Scientist: The target is the DUF3006 domain-containing protein from Coprothermobacter proteolyticus: MGGGENSMRKGVVDSFEDNGELVVIELEDKTTIAVPKDKFICEVHVNDVVYETESGMWQVDREETKSKLEEVQNLMDELWEKEE

The starting binder is a nanobody, numbered sequentially along its chain: EVQLQASGGGLVQAGGSLRLSCAASGSGNSGMIMAWYRQSPGKERELVAKSFSRRTDYADSVKGRFTISNDAAKNTVDLQMNSLKPEDTAVYYCNADTVRVLFSYLGVEDVWGQGTQVTVSS

Predicted starting complex, target first:
């Protein structure tokens, strides 16, 4: 049994709702939650990898976010080359 | 969800200039291929200019007259149109291609803004 009743959660920012006041996150188990923007320690963007801390505040995982951004850049480069 | 808002169209005399602007909202920390297309009545929509990072490309009919500029910090792409001709009369559309990265999937999202009318009178 790996965790208690209050598991630390990790996800990727999918979108924003309620005029930017709600951050929509896809969790690792592929379920979706909405978290109020004021629960984040810093500004977040679509494709940021984020995790919930013990305090209930959310942060950006900067290393994993950087890795995903590099993957996105590579895919966009391919898309550009395929367009005439 | 990315949404695009285009502005700046209007009526101008041949030889004049206009600047179109396209603002993206809901975009992420990734780059987008941003483009301007145009469509005249009875014709197919055609690419005018596209931009990604520091790369640009233009339709031959507008090279030397139009300039696309991309500001990633502001999530905008502008089209400066100089030496306008009646043939440039069209509805101009802003377009963005972006990649969405989730645990569940990796995909391309192709988004279109509402058009803005540019009319060039002789």
């Amino acid at each position: 049994m790996g965790g208690g009743e209050n598991s630390m959660r990790k996800g990727v920012v999918d979108s924003f709702e309620d005029n930017g006041e709600l951050v929509v996150i896809e969790l690792e188990d592929k379920t979706t939650i909405a978290v109020p923007k004021d629960k984040f320690i810093c500004e977040v963007h679509v494709n940021d990898v984020v995790y919930e801390t013990e305090s209930g505040m959310w942060q950006v995982d900067r290393e994993e976010t950087k890795s995903k951004l590099e993957e996105v850049q590579n895919l966009m480069d391919e898309l550009w080359e395929k367009e005439e | 969800e990315v949404q695009l808002q285009a502005s700046g169209g209007g009526l101008v005399q041949a030889g004049g200039s206009l600047r179109l602007s396209c603002a993206a909202s809901g975009s992420g920390n990734s780059g987008m291929i941003m483009a301007w297309y145009r469509q005249s009545p009875g014709k197919e929509r055609e690419l005018v200019a596209k931009s990604f990072s520091r790369r640009t490309d233009y339709a031959d009919s507008v090279k030397g007259r139009f300039t696309i500029s991309n500001d990633a910090a502001k999530n905008t792409v502008d089209l400066q149109m100089n030496s306008l001709k009646p043939e440039d009369t069209a509805v101009y559309y802003c377009n963005a291609d972006t990649v969405r990265v989730l645990f569940s999937y990796l995909g391309v999202e192709d988004v279109w803004g509402q058009g803005t009318q540019v009319t060039v009178s002789s």

Colleague: All structures and changes in binding here are predictions, not measurements.

Scientist: What happens with binder mutations F to L at position 103 and Y to F at 105?

Colleague: Predicted affinity increases, and this variant becomes the reference on which the next is built. L103 keeps the phenylalanine's contacts with target G11, V12 and E28, adding K10 and a backbone hydrogen bond to K68. Binder R100 gains a salt bridge to target E26. Position 105 makes no stable contact either way, though neither mutation is tested alone.

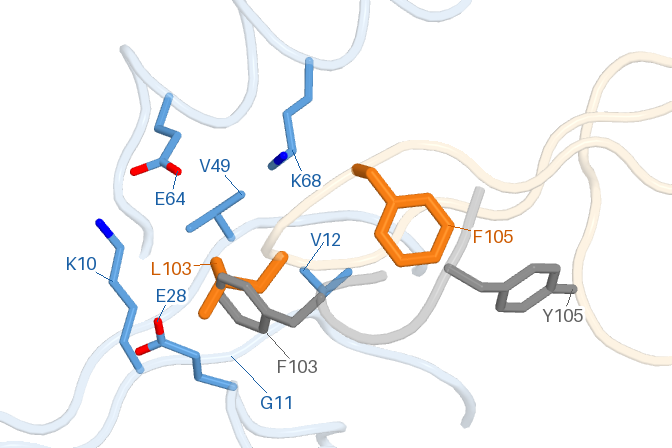
F to L at 103 and Y to F at 105 near target K10, V12 and K68, with old side chains gray, new ones orange and target residues blue. Dashes in these pictures mark polar contacts in a single prediction; the text counts only contacts that most of the models share.

Scientist: And F to Y at position 52, T to R at 98, L to R at 102 and S to A at 104?

Colleague: They are predicted to be neutral, so the reference stays. Y52 hydrogen-bonds to target Q73, and R102 forms salt bridges with target D14 and E26. Binder R100 loses its bridge to E26, so the arginines may be competing.

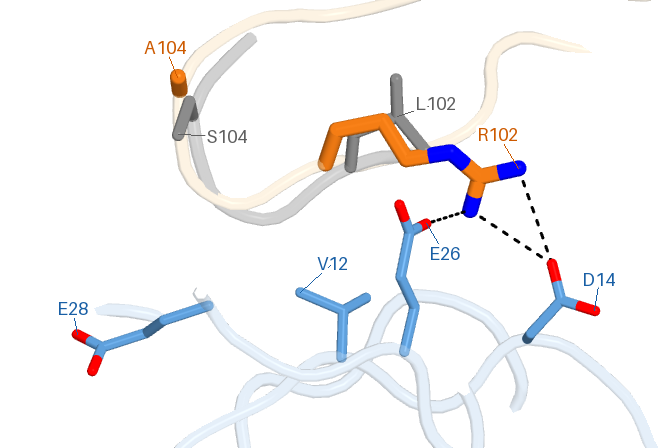
L to R at 102 and S to A at 104, with target D14, E26 and E28.

Scientist: What about K to E at position 50 and R to K at 100?

Colleague: Predicted affinity falls sharply, with no reliable binding pose. K50 had hydrogen-bonded to target W80's backbone and touched E83, while R100 bridged target D14 and E26. A glutamate near E83 might be repelled.

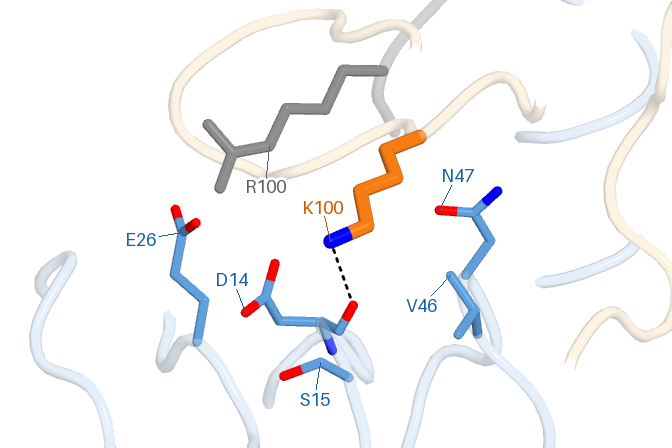
R to K at 100, with target D14 and E26.

Scientist: G to F at position 31, with D to Y at 57?

Colleague: The pair is predicted to be beneficial and joins the reference. Glycine only grazed target M76, whereas F31 rests against L69, V72 and M76. Y57 lies against target W80 and E84, where aspartate only brushed W80. Covering more hydrophobic helix surface plausibly outweighs binder V108's lost packing.

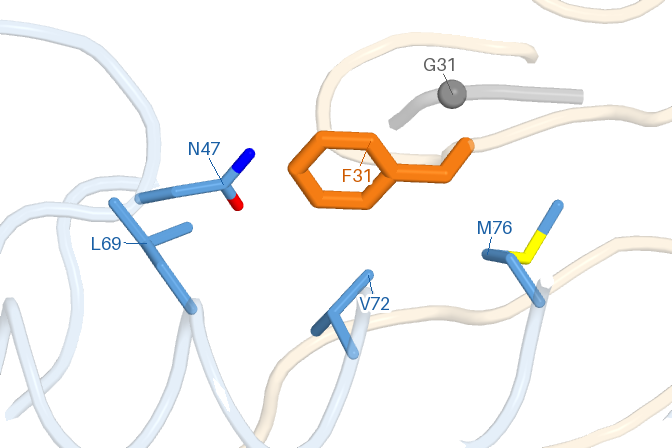
G to F at 31 near target L69, V72 and M76, with the old binder overlaid on the new pose.

Scientist: How about I to W at position 33 and K to Y at 50?

Colleague: That is predicted to be strongly deleterious, and the binder cannot be placed confidently. I33 sat against target M76, L79 and W80, and K50 also met W80. The larger rings may not fit there.

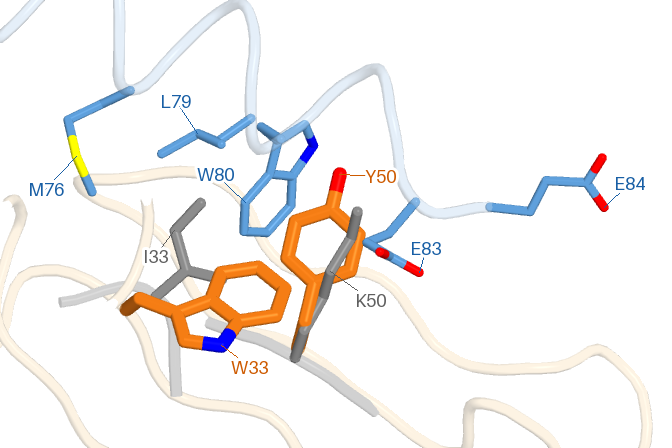
I to W at 33 and K to Y at 50, overlaid on the earlier pose near target M76, L79 and W80.

Scientist: Take N to L at position 29, I to Y at 33, F to M at 52 and V to H at 101.

Colleague: Predicted affinity decreases greatly. Y33 hydrogen-bonds to target E83 but gives up M76 and L79. H101 leaves target V12, N47 and K68 for E26 and K30, and L29 loses a backbone bond to target N47. New polar contacts apparently cannot replace the lost packing.

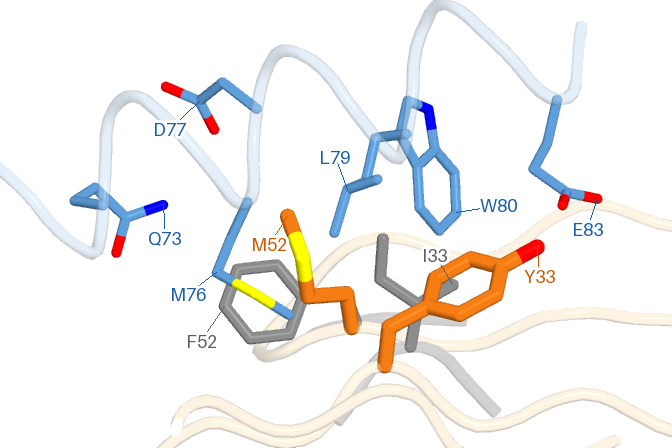
I to Y at 33 and F to M at 52, with target M76, W80 and E83.

Scientist: What of T to K at position 56, D to I at 97, S to R at 104 and E to S at 109?

Colleague: Predicted affinity increases, making this the reference. I97 removes a negative charge near target E83 and packs against L79 and E83. R104 replaces serine's hydrogen bond to target E28 with a salt bridge. Positions 56 and 109 make little or no contact. All four make the binder more positive, which may suit this acidic surface.

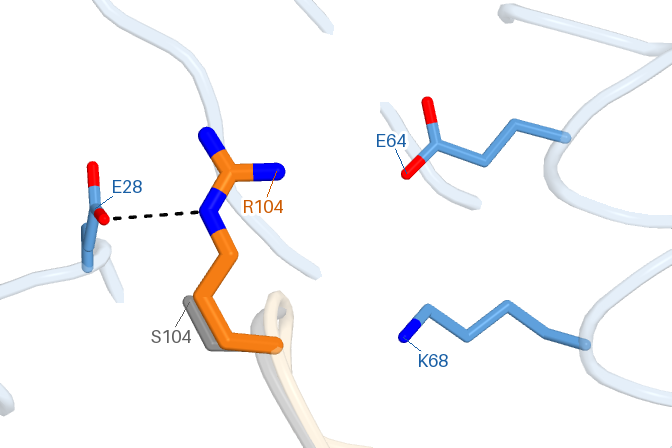
S to R at 104, with target E28, E64 and K68.

Scientist: S to G at position 53 and G to E at 107?

Colleague: The predicted effect is neutral, and the reference stands. Neither position holds a lasting contact with the target, before or after.

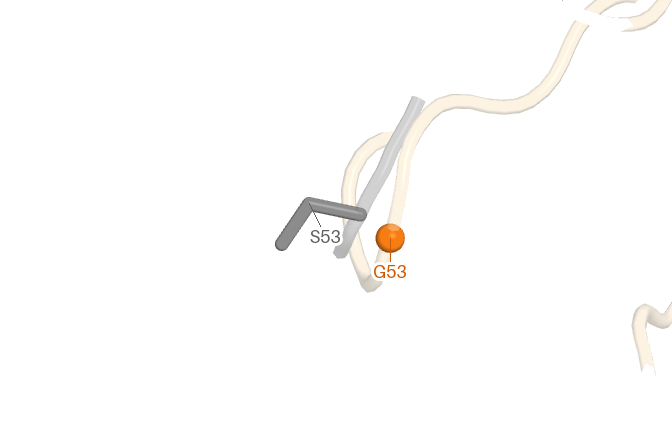
S to G at 53, with no target residue close enough to draw.

Scientist: And F to I at position 31 with V to I at 101?

Colleague: These are predicted to be deleterious. I101 keeps valine's contacts and adds target V72, but I31 loses target L69 and V72, retaining only M76. Isoleucine probably lacks the ring's reach.

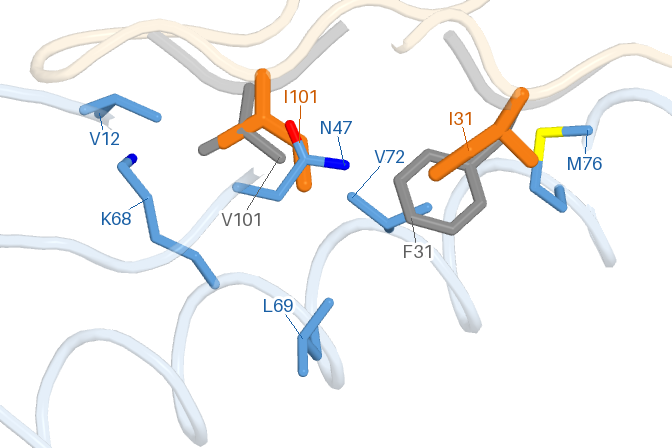
F to I at 31 and V to I at 101, with target V12, L69, V72 and M76.

Scientist: What do Y to I at position 58 and T to A at 98 do?

Colleague: Predicted affinity is essentially unchanged, so neither is kept. Both positions stay out of steady contact. Binder Y37 loses its hydrogen bond to target E83, apparently at little cost.

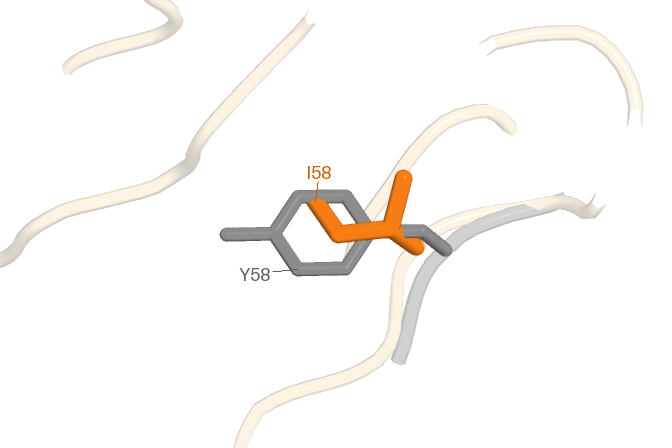
Y to I at 58, with no target residue near enough to show.

Scientist: M to Y at position 32 and R to D at 54?

Colleague: Predicted affinity decreases, and the contacts do not explain why. Position 32 still only grazes target M76, 54 has no stable partner, and binder Y37's lost bond was also absent from neutral variants. Added negative charge might be unfavorable.

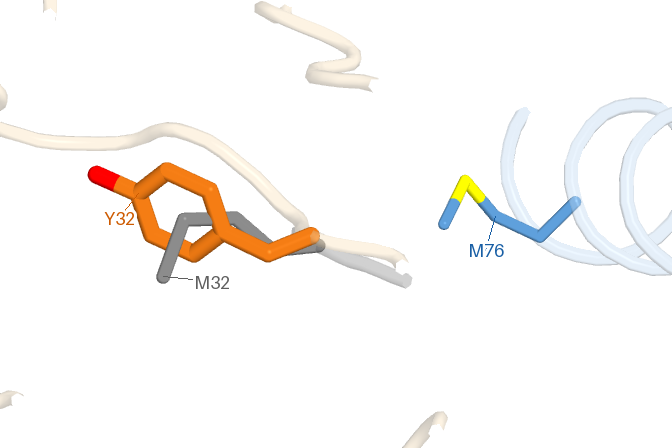
M to Y at 32, with target M76.

Scientist: How do F to H at position 31 and F to V at 105 fare?

Colleague: They are predicted to be strongly deleterious. The more polar H31 keeps target V72 and M76 but loses L69. F105 rests on target K30 in this reference, while V105 only brushes target K68. Either loss could matter.

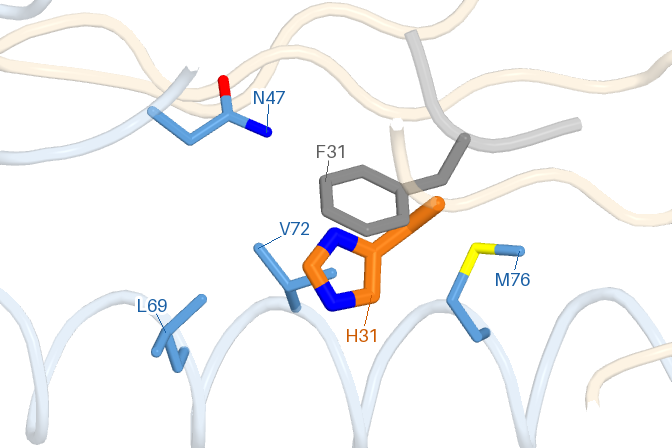
F to H at 31, with target L69, V72 and M76.

Scientist: Consider K to I at position 50, S to M at 51, L to D at 102 and L to R at 103.

Colleague: Predicted affinity drops steeply, and no dependable pose emerges. Isoleucine cannot make K50's hydrogen bond to target W80. Both leucines had backbone bonds to target K68, and introducing charges may unsettle that stretch of loop.

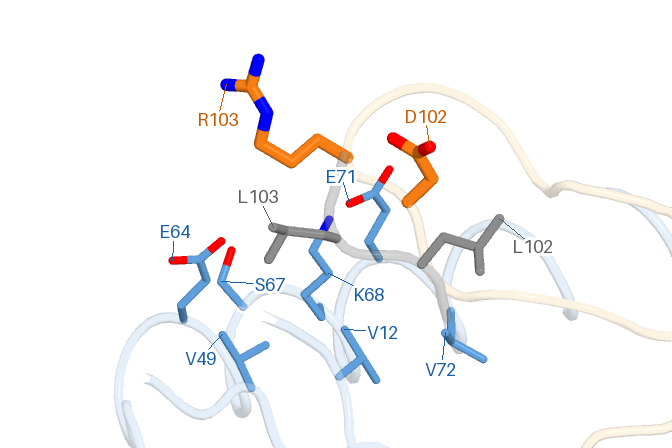
L to D at 102 and L to R at 103, overlaid on the earlier pose near target V12 and K68.

Scientist: F to I at position 31, Y to F at 57, I to V at 97 and V to L at 99?

Colleague: The combination is predicted to be deleterious. F57 and L99 preserve the old contacts, but I31 again loses target L69 and V72, and V97 loses target E83. The smaller side chains are plausible causes.

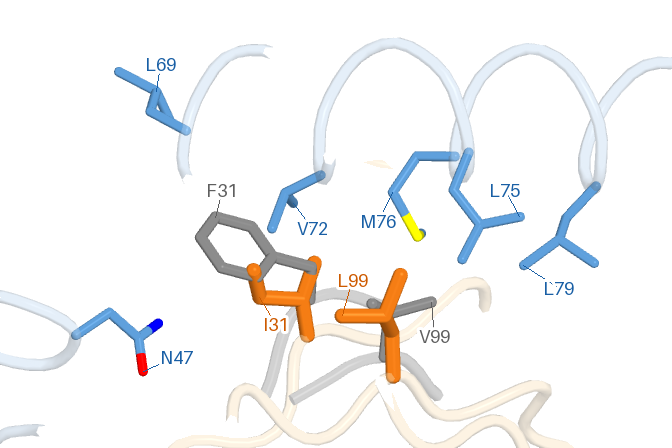
F to I at 31 and V to L at 99, with target L69, V72, L75 and M76.

Scientist: What about I to V at position 97 with L to A at 106?

Colleague: There is a large decrease in predicted affinity. L106 covered target E71, V72 and L75, none of which alanine holds, and V97 again misses target E83. Trimming both probably leaves the helix less buried.

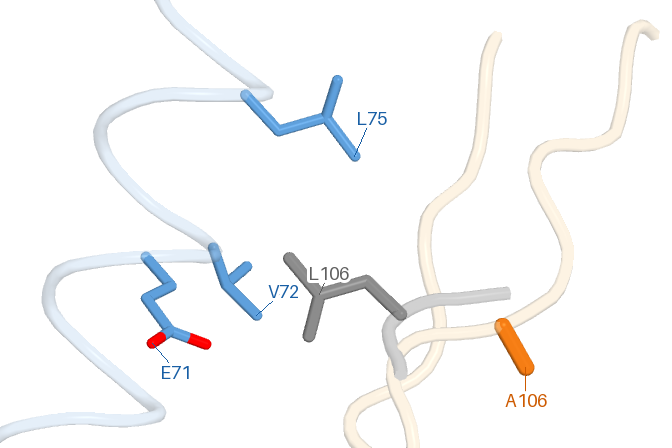
L to A at 106, with target E71, V72 and L75.

Scientist: And F to L at position 52, L to P at 103, R to V at 104 and L to N at 106?

Colleague: Together they are predicted to be highly deleterious. L52 still meets target M76 and W80, but P103, which lacks a backbone NH, loses the bond to target K68. V104 forfeits the salt bridge to target E28, and polar N106 only skims the helix.

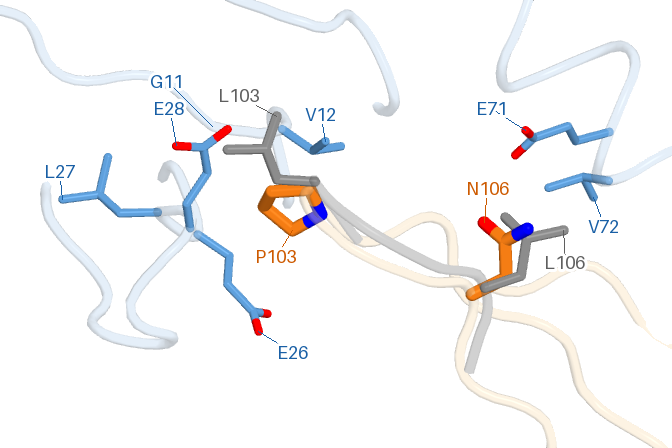
L to P at 103 and L to N at 106, with target V12, E28, E71 and V72.

Scientist: K to W at position 56 and L to G at 103?

Colleague: Predicted affinity is much lower. Position 56 hardly reaches target W80 either way. G103 loses leucine's packing on target K10, G11, V12 and E28, and backbone bonding to K68 shifts from binder 102 and 103 to 104. This suggests the leucine anchors the loop.

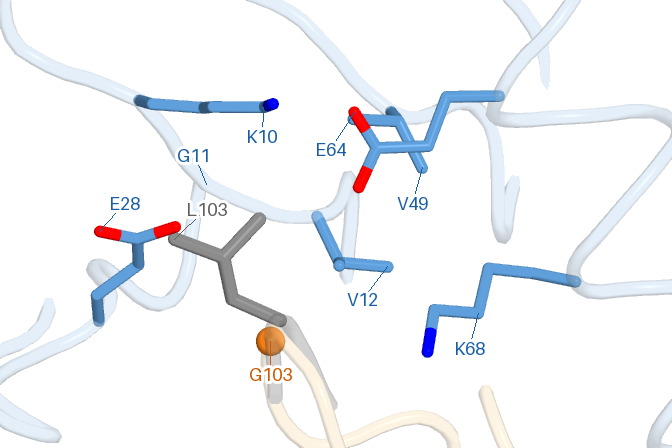
L to G at 103, with target K10, V12, E28 and K68.

Scientist: How about N to E at position 29, I to A at 33, F to V at 52 and L to M at 106?

Colleague: This variant is predicted to be severely deleterious, and its pose is uncertain. Shrinking I33 and F52 may strip packing from target M76 and W80. N29 had hydrogen-bonded to target D14, which could repel a glutamate.

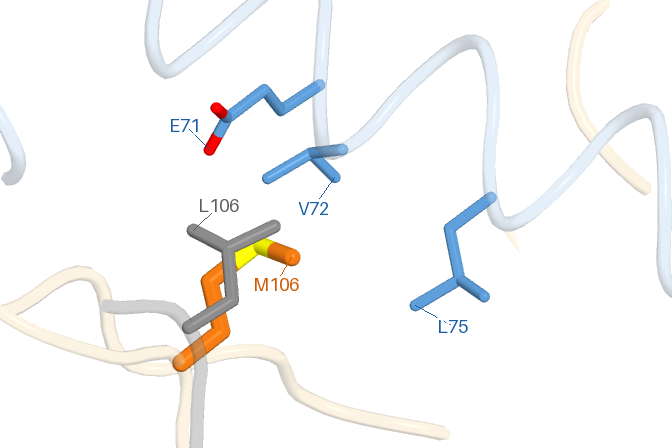
L to M at 106, with target E71, V72 and L75.

Scientist: V to I at position 99 and R to Y at 104?

Colleague: Predicted affinity decreases sharply. I99 keeps target V72, L75 and M76 and adds L79, while Y104 trades the salt bridge to target E28 for a hydrogen bond. Lost charge or crowding at 99 could be responsible.

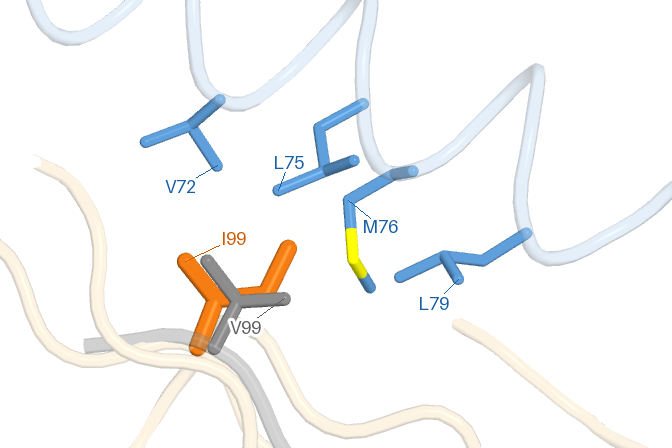
V to I at 99, with target V72, L75, M76 and L79.

Scientist: Which design comes out best overall?

Colleague: The reference carrying F31, K56, Y57, I97, L103, R104, F105 and S109, with predicted affinity far above the start: EVQLQASGGGLVQAGGSLRLSCAASGSGNSFMIMAWYRQSPGKERELVAKSFSRRKYYADSVKGRFTISNDAAKNTVDLQMNSLKPEDTAVYYCNAITVRVLLRFLGVSDVWGQGTQVTVSS

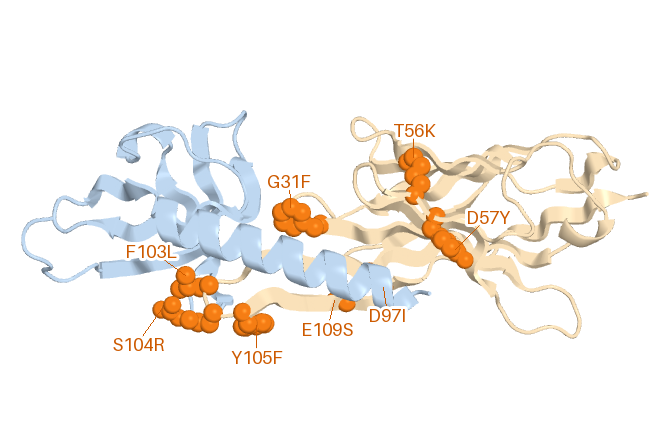
The final complex, with the target pale blue, the binder pale orange and side chains that differ from the start as orange spheres.

Scientist: So what does this target want from a binder?

Colleague: The predictions favor hydrophobic cover over target L69, V72, L75, M76, L79 and W80. The binder supplies it with aromatic rings at 31, 52 and 57 and aliphatic side chains at 33, 97, 99 and 106, while K50 hydrogen-bonds to target W80's backbone. Binder V101 and L103 pack around target V12, with their loop's backbone bonded to target K68. Positive charge is favored opposite the acids: binder R55 at target D77 and E81, R100 at target D14 and E26, and R104 at target E28.

Because the mutations come in groups, individual roles remain inferences. Still, the predictions disfavor replacing binder F31 or K50, enlarging or shrinking I33, trimming L103 or L106, removing R104's charge, and placing acidic side chains beside the target's own.